The target is a DUF5615 domain-containing protein from Halobacteria, possibly a single domain of it. Its site spans helical, strand and loop residues, mixing acidic side chains with hydrophobic ones. The binder is a nanobody, numbered sequentially along its chain. Every structure and outcome here is computed, so effects on binding are plausible estimates rather than measurements.

Target sequence: MRILCDQNVPAKYVAAFRDADGVTVATVEDELEHDTADAEIAAHAERNQWVVFTNDEDFFVAGGNHGLLLFDQIEDPQPGDIVQAAQQINEVYANPSEIVESIPGNWV

Starting nanobody: QVQLVETGGGSVQAGDSLTLSCAASERIDSFRVMGWYRQVPGKEREPVAALRWRDDRTNYADSVEGRFTISRDNAKNTMYLRMSSLKPEDTAVYYCAALVRVDEHDLKGYWGQGTQVTVSS

Modelled complex:
């Protein structure tokens, strides 16, 4: 699974994805300019088959046909639960662009 | 499961107005974000308009800004896209979509079946 972390994703989640089996992770800062608009991030994700990982629900309507993993910053979920949920979702979805899920959600 | 049903599509002339409706099978006060997308065959789906449920903030694609208005009527469980000053390049299948909180921990995305809008010159 190819995961693109939005600018606001805490470093602990990026680090957990980097350590995870079967996950390729990048940040928007690695791929694009600092002030890139959400619509351009979404278009980049579609072109490069990234699943966007973010706390920003507005990515659901930002454009592009890309997968979306949403987390709740206020709940401050455990990084291990985030990775486990993403890995389980990857087992269920044949097409990553169809993913729209909250994690950890009910996956853990 | 939430079902979204678009209505109000049709064939019109350039410069006309048209209002699309999106009826939800469940209460829309659990919605978090909704939007309208459009797709021309052979092209990528593009965003048209979005509405954030909590504060009614709206966003529009540059190509429709000032011509289209997204709105909602919670009492009718219905969302709208009012389209004015229509152009031939607005011809597409229009989809409504919603991100919905389905329980304490889960959000789910739902998509309508689409409605055709055709604008003749």
């Amino acid at each position: 699974m190819r995961i693109l972390c939005d600018q606001n994703v805490p470093a602990k989640y990026v680090a957990a994805f980097r350590d995870a089996d079967g996950v390729t992770v990048a940040t928007v800062e690695d791929e694009l300019e600092h002030d890139t608009a959400d619509a351009e991030i979404a278009a980049h994700a579609e072109r490069n088959q990234w699943v966007v990982f973010t706390n920003d629900e507005d990515f659901f309507v930002a454009g592009g046909n890309h997968g979306l993993l949403l987390f709740d910053q206020i709940e401050d979920p455990q990084p291990g639960d985030i990775v486990q949920a993403a890995q389980q979702i990857n087992e269920v979805y044949a097409n990553p662009s169809e993913i729209v899920e909250s994690i950890p959600g009910n996956w853990v | 499961q939430v079902q979204l049903v678009e209505t109000g599509g049709g064939s019109v002339q350039a410069g006309d107005s048209l209002t699309l409706s999106c009826a939800a099978s469940e209460r829309i006060d659990s919605f978090r974000v909704m939007g309208w997308y459009r797709q021309v065959p052979g092209k990528e789906r593009e965003p048209v308009a979005a509405l954030r449920w909590r504060d009614d903030r709206t966003n529009y694609a540059d190509s429709v800004e000032g011509r289209f208005t997204i709105s909602r009527d919670n009492a009718k469980n219905t969302m709208y896209l009012r389209m004015s000053s229509l152009k031939p390049e607005d011809t597409a299948v229009y989809y409504c979509a919603a991100l919905v909180r389905v329980d304490e921990h889960d959000l789910k995305g739902y998509w309508g079946q689409g409605t055709q809008v055709t604008v003749s010159s």

At the start, the binder's Arg32 and Arg52 form salt bridges with target Glu57 and Asp58. Its Ala97, Leu99 and Trp111 gather around target Phe60, while CDR3 residues 103 to 107 reach target Ser102, Gly105 and Asn106. Both chains have a residue 106, and all replacements are in the binder.

The first mutant, R52K/D106N, ranks higher than the starting design. Lys52 in CDR2 keeps the salt bridge to target Asp58. The binder's new Asn106 gives up a hydrogen bond to target Ser102, but still bonds to target Asn106 and now rests against target Gly105. Further along CDR3, Lys108 meets target Glu101 and Gly109 gains a backbone hydrogen bond with target Val100. Removing a negative charge may suit this acidic surface, though neither replacement is tested alone. Both carry forward in the running best.

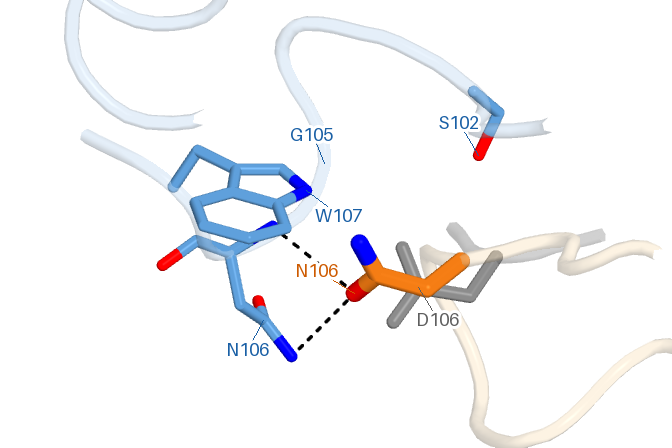
D106N beside target Ser102, Gly105, Asn106 and Trp107, with the old side chain gray, the new one orange and target residues blue. Each close-up shows one of several predicted models, with close polar atoms joined by dashes; a bond that most other predictions lack is treated as absent in the text.

V33F/D103S/K108E ranks far lower, and the model cannot place it with confidence. In the running best, Val33 touches target Phe60, Asp103 hydrogen-bonds to target Asn106, and Lys108 forms a salt bridge with target Glu101. The charge reversal at 108 could turn attraction into repulsion, and phenylalanine could crowd position 33, but the effects cannot be separated.

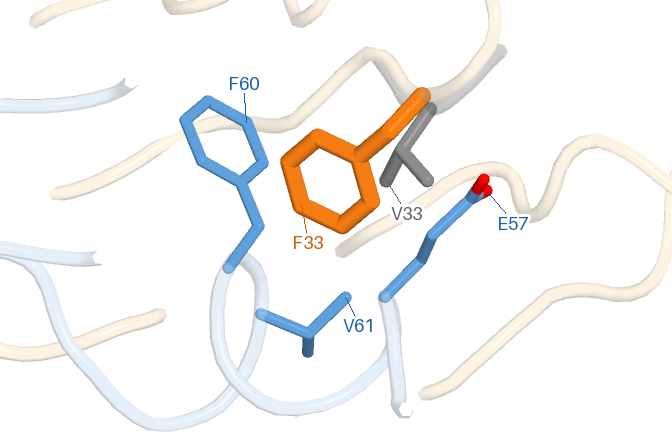
V33F laid onto the earlier pose, with target Glu57, Phe60 and Val61.

R32N is predicted to destabilize the complex greatly, leaving no reliable binding mode. Arg32 in CDR1 supplies a salt bridge to target Glu57. Asparagine is shorter and neutral, so this single replacement suggests that the position needs reach, positive charge or both.

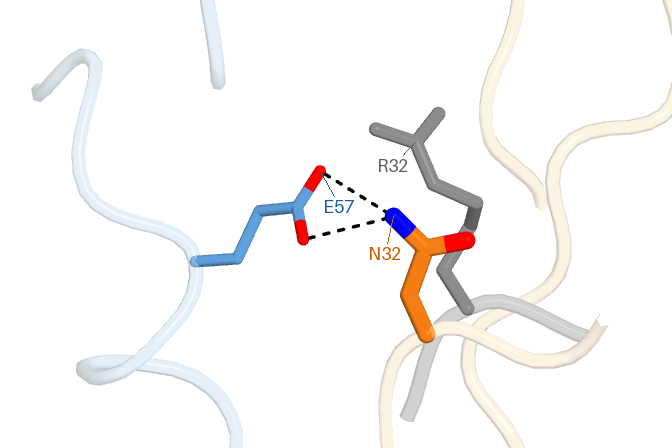
R32N next to target Glu57.

With D103L, the design ranks far below the running best. Asp103 hydrogen-bonds to target Asn106, whereas leucine only grazes it. The binder's Asn106 also loses its bond to that residue's side chain, and Lys108 packs less against target Glu101. A hydrophobic group may unsettle this polar stretch of CDR3, with effects beyond its own contact.

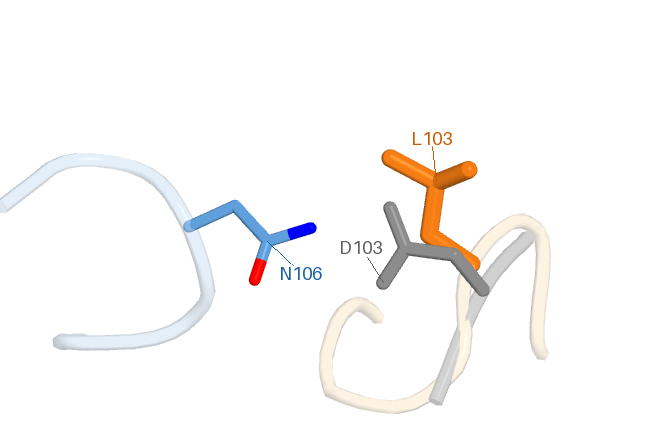
D103L next to target Asn106.

R32S/A97S/L99Y also ranks much lower, and its placement is uncertain. It removes the Arg32 salt bridge, puts a hydroxyl where Ala97 meets target Phe60, and enlarges Leu99, which fits against target Glu57, Phe60 and Leu70. Given R32N, losing the arginine may be enough, so little can be concluded about the other replacements.

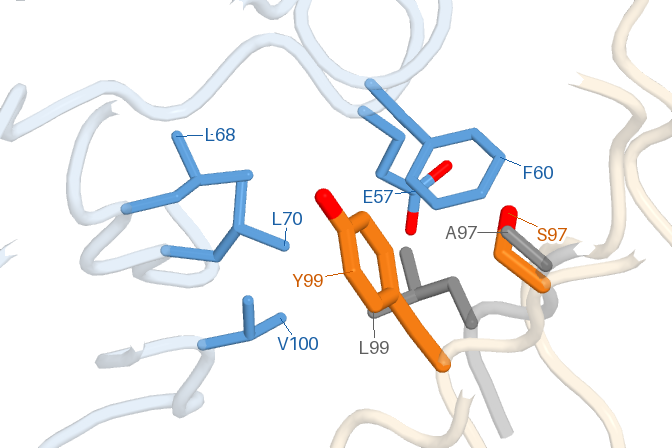
L99Y and A97S with target Glu57, Phe60, Leu68, Leu70 and Val100.

For A98I, the prediction is a strongly destabilized complex. Either side chain makes only marginal contact with target Phe60. Elsewhere the binder gains packing against target Val61 and Gly63, but Leu99 leaves target Leu70 and Leu107 loses its backbone pairing with target Ser102. The bulkier residue probably shifts the base of CDR3, displacing useful neighbors.

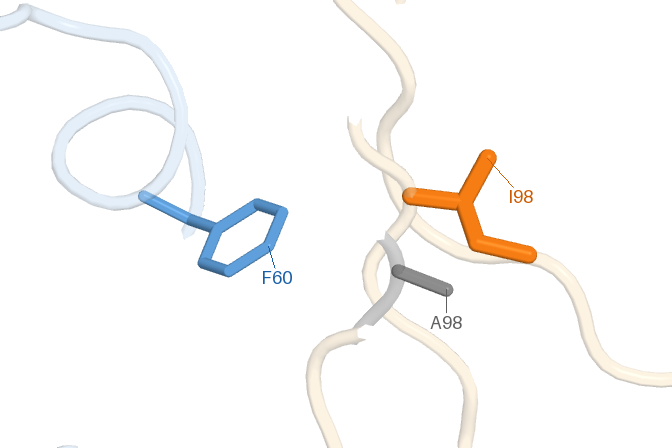
A98I near target Phe60.

The mutant H105F/K108A falls far lower in the ranking and has no dependable docked structure. His105 lies against target Gly105 in the running best, and Lys108 pairs with target Glu101. Alanine cannot keep that salt bridge, and phenylalanine lacks histidine's polar atoms. Either could matter, although this is the second unfavorable mutant to remove Lys108.

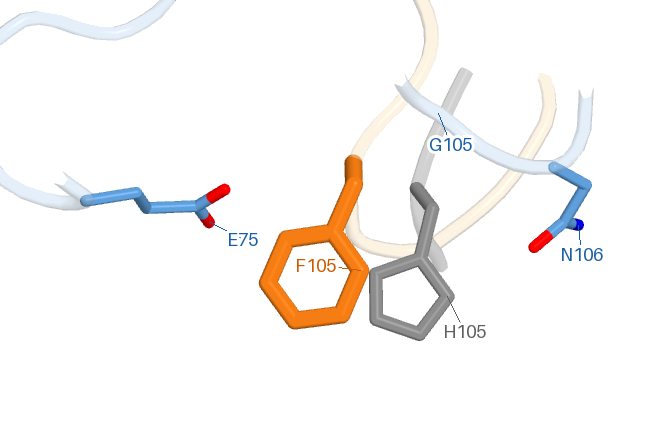
H105F laid onto the earlier pose, with target Glu75, Gly105 and Asn106.

L107H is predicted to destabilize the complex severely, with no clear orientation on the target. Leu107 rests against target Ser102 and hydrogen-bonds to it through the backbone. Histidine could in principle make the same backbone bonds, so the difficulty presumably lies in the shape or polarity of its ring.

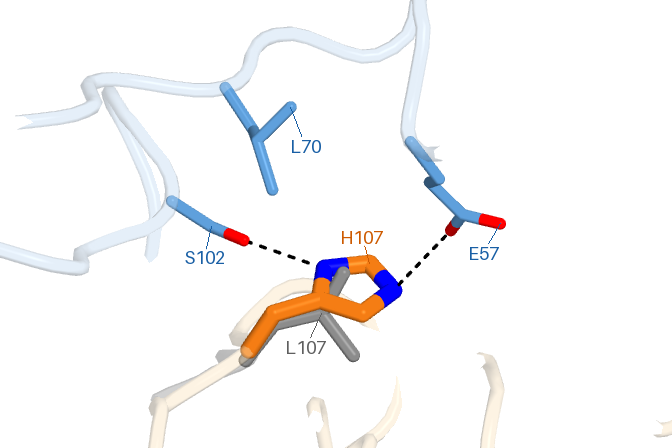
L107H among target Glu57, Leu70 and Ser102.

L107F likewise ranks far lower and yields no trustworthy pose. Phenylalanine keeps leucine's hydrophobic character, so polarity alone cannot explain both results. A flexible aliphatic side chain seems to fit beside target Ser102 more readily than a flat ring.

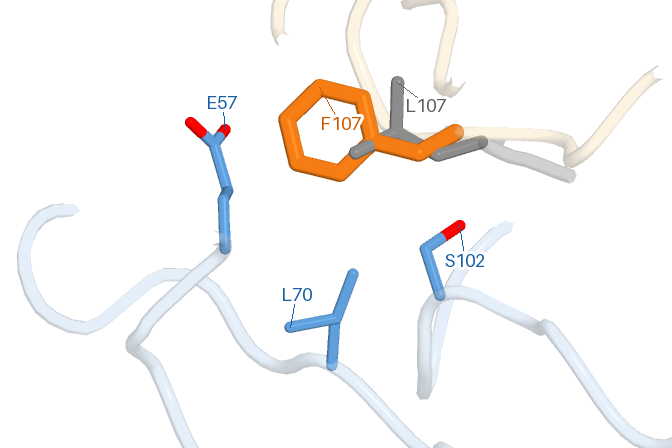
L107F among target Glu57, Leu70 and Ser102.

V33I is predicted to stabilize the complex. Valine at this CDR1 position touches target Phe60, and isoleucine keeps that contact while also reaching target Glu57. Framework Pro47 gains contact with target Gly63, although Arg45 and Trp111 lose contacts with the same target loop. The extra carbon probably fills space along the helix while preserving valine's branched shape. This mutant becomes the running best.

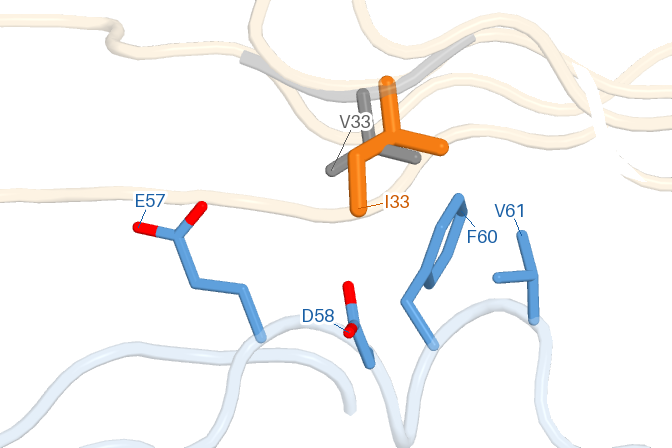
V33I with target Glu57, Asp58, Phe60 and Val61.

H105P/L107F ranks lower than the new running best. His105 there makes a backbone hydrogen bond to target Ser102 and lies against target Gly105 and Asn106, all of which proline merely brushes. Phe107 keeps the backbone bonds to Ser102 and trades contact with target Glu57 for Leu70. The binder's Asp103 and Asn106 also lose hydrogen bonds to target Asn106. A ring can therefore be accommodated at 107 in this setting, though the contacts do not explain why the penalty is milder than for L107F alone.

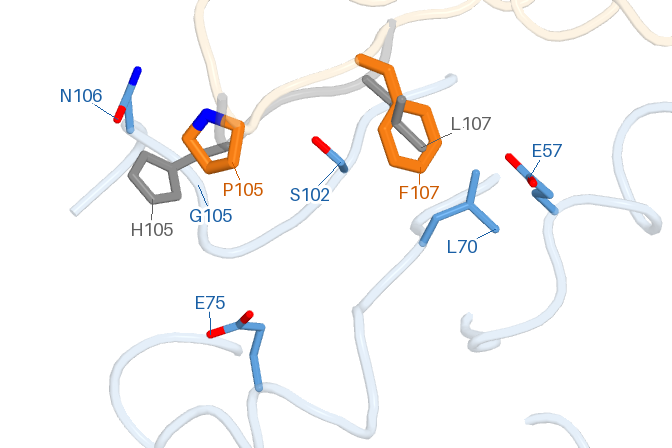
L107F and H105P with target Glu57, Leu70, Glu75, Ser102, Gly105 and Asn106.

G109N ranks far lower, and no convincing arrangement of the complex emerges. Gly109 makes a backbone hydrogen bond with target Val100. Such close approach to a strand may leave no room for a side chain, or may require a conformation that glycine adopts most easily.

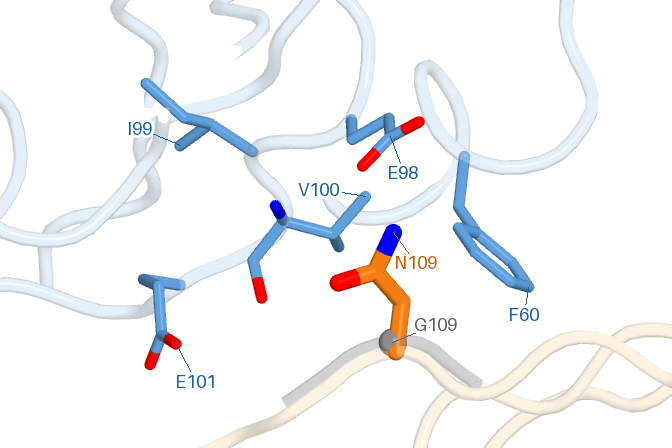
G109N laid onto the earlier pose, with target Phe60, Glu98, Ile99, Val100 and Glu101.

The replacement A97I ranks higher. Like alanine, isoleucine at the start of CDR3 contacts target Phe60, but it offers the ring more hydrophobic surface. Framework Tyr37 additionally settles against target Gly63 and hydrogen-bonds to its backbone. Fuller packing probably explains why the substitution that costs so much at 98 helps one position earlier. Ile97 joins the running best.

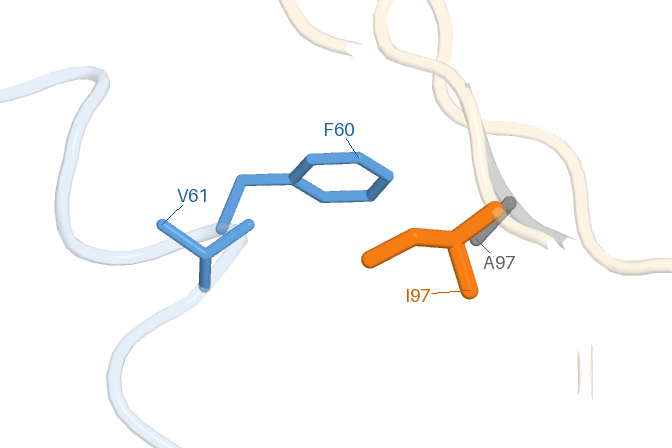
A97I beside target Phe60 and Val61.

L99R/L107F is predicted to be strongly destabilizing, and its position on the target is unresolved. Leu99 normally contacts target Glu57, Phe60 and Leu70, so arginine would bring a charge into a largely hydrophobic spot. However, L107F has a similar outcome alone in an earlier design, so the arginine cannot be singled out.

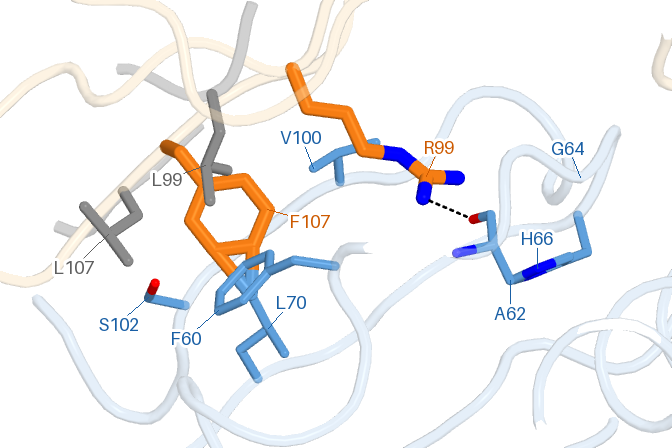
L107F and L99R with target Phe60, Leu70, Val100, Ser102 and nearby residues.

W53L/D103N/H105R ranks above the running best. Arg105 keeps histidine's contacts with target Gly105 and Asn106 and adds a hydrogen bond to the Gly105 backbone. Position 53 in CDR2 has no consistent target contact with either side chain. Asn103 only skims target Asn106, so aspartate's hydrogen bond is dispensable here, and its loss alone is unlikely to explain D103L. The new bond and a more positive CDR3 may both help, but no replacement is isolated. All three carry forward.

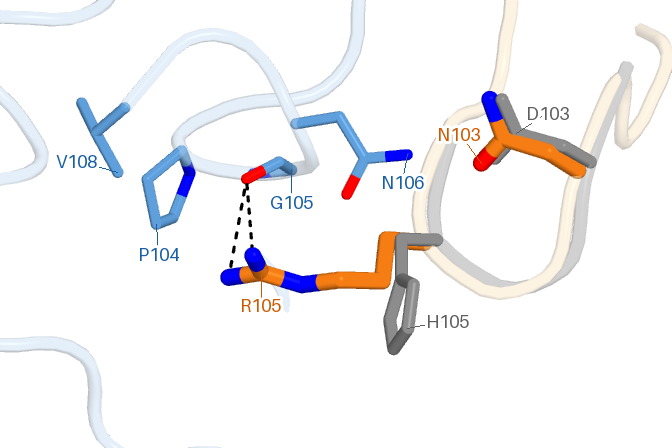
H105R and D103N with target Pro104, Gly105, Asn106 and Val108.

N106K ranks far lower. The binder's Asn106 sits against target Gly105 and hydrogen-bonds to the backbone and side chain of target Asn106. Lysine abandons these contacts for a salt bridge with target Glu101, and Arg105 loses its packing against target Asn106. The new charge pair apparently cannot make up for a short polar side chain fitted to this loop, so the running best stands.

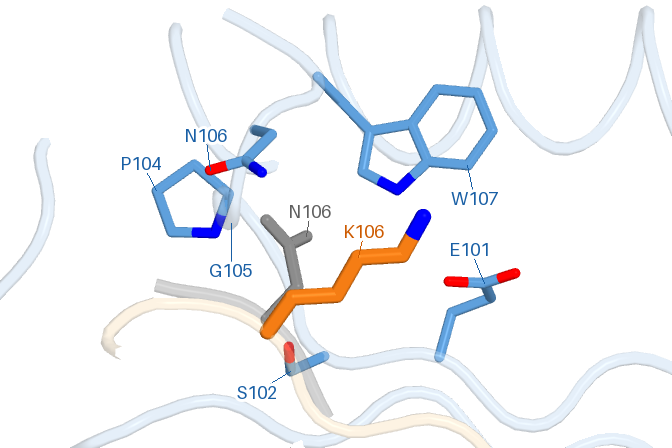
N106K with target Glu101, Ser102, Pro104, Gly105, Asn106 and Trp107.

The best design overall is V33I/R52K/W53L/A97I/D103N/H105R/D106N. It ranks far higher than the starting nanobody, and its interface is predicted with confidence.

Final sequence: QVQLVETGGGSVQAGDSLTLSCAASERIDSFRIMGWYRQVPGKEREPVAALKLRDDRTNYADSVEGRFTISRDNAKNTMYLRMSSLKPEDTAVYYCIALVRVNERNLKGYWGQGTQVTVSS

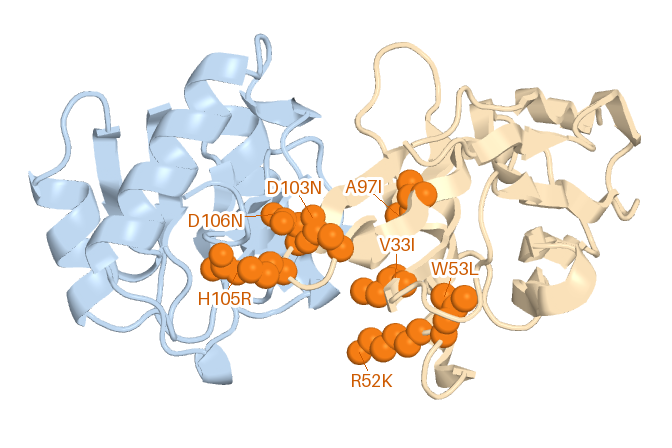
The final complex, with the target pale blue, the binder pale orange and side chains that differ from the start as orange spheres.

The predictions favor a binder that surrounds target Phe60 with aliphatic side chains: isoleucine at 33 and 97, and leucine at 99, which also reaches target Leu70. The binder's Tyr37, Pro47 and Ala50 cover target Val61 and Gly63, although they are never varied. Around this patch, the favored design places positive charges opposite the target's acids, with Arg32 facing Glu57, Lys52 facing Asp58 and Lys108 facing Glu101. Arg32 has the clearest support, since it is the only one replaced alone.

Along the target strand, the predictions favor Leu107 and Gly109, whose backbones pair with target Ser102 and Val100. Against the adjoining loop, they favor a polar CDR3 segment with Asn103, Arg105 and Asn106. They disfavor a short neutral residue at 32, extra bulk at 98, leucine at 103, lysine at 106, rings at 107 and asparagine at 109. Added size or charge appears to help only where it leaves the existing fit of CDR3 intact.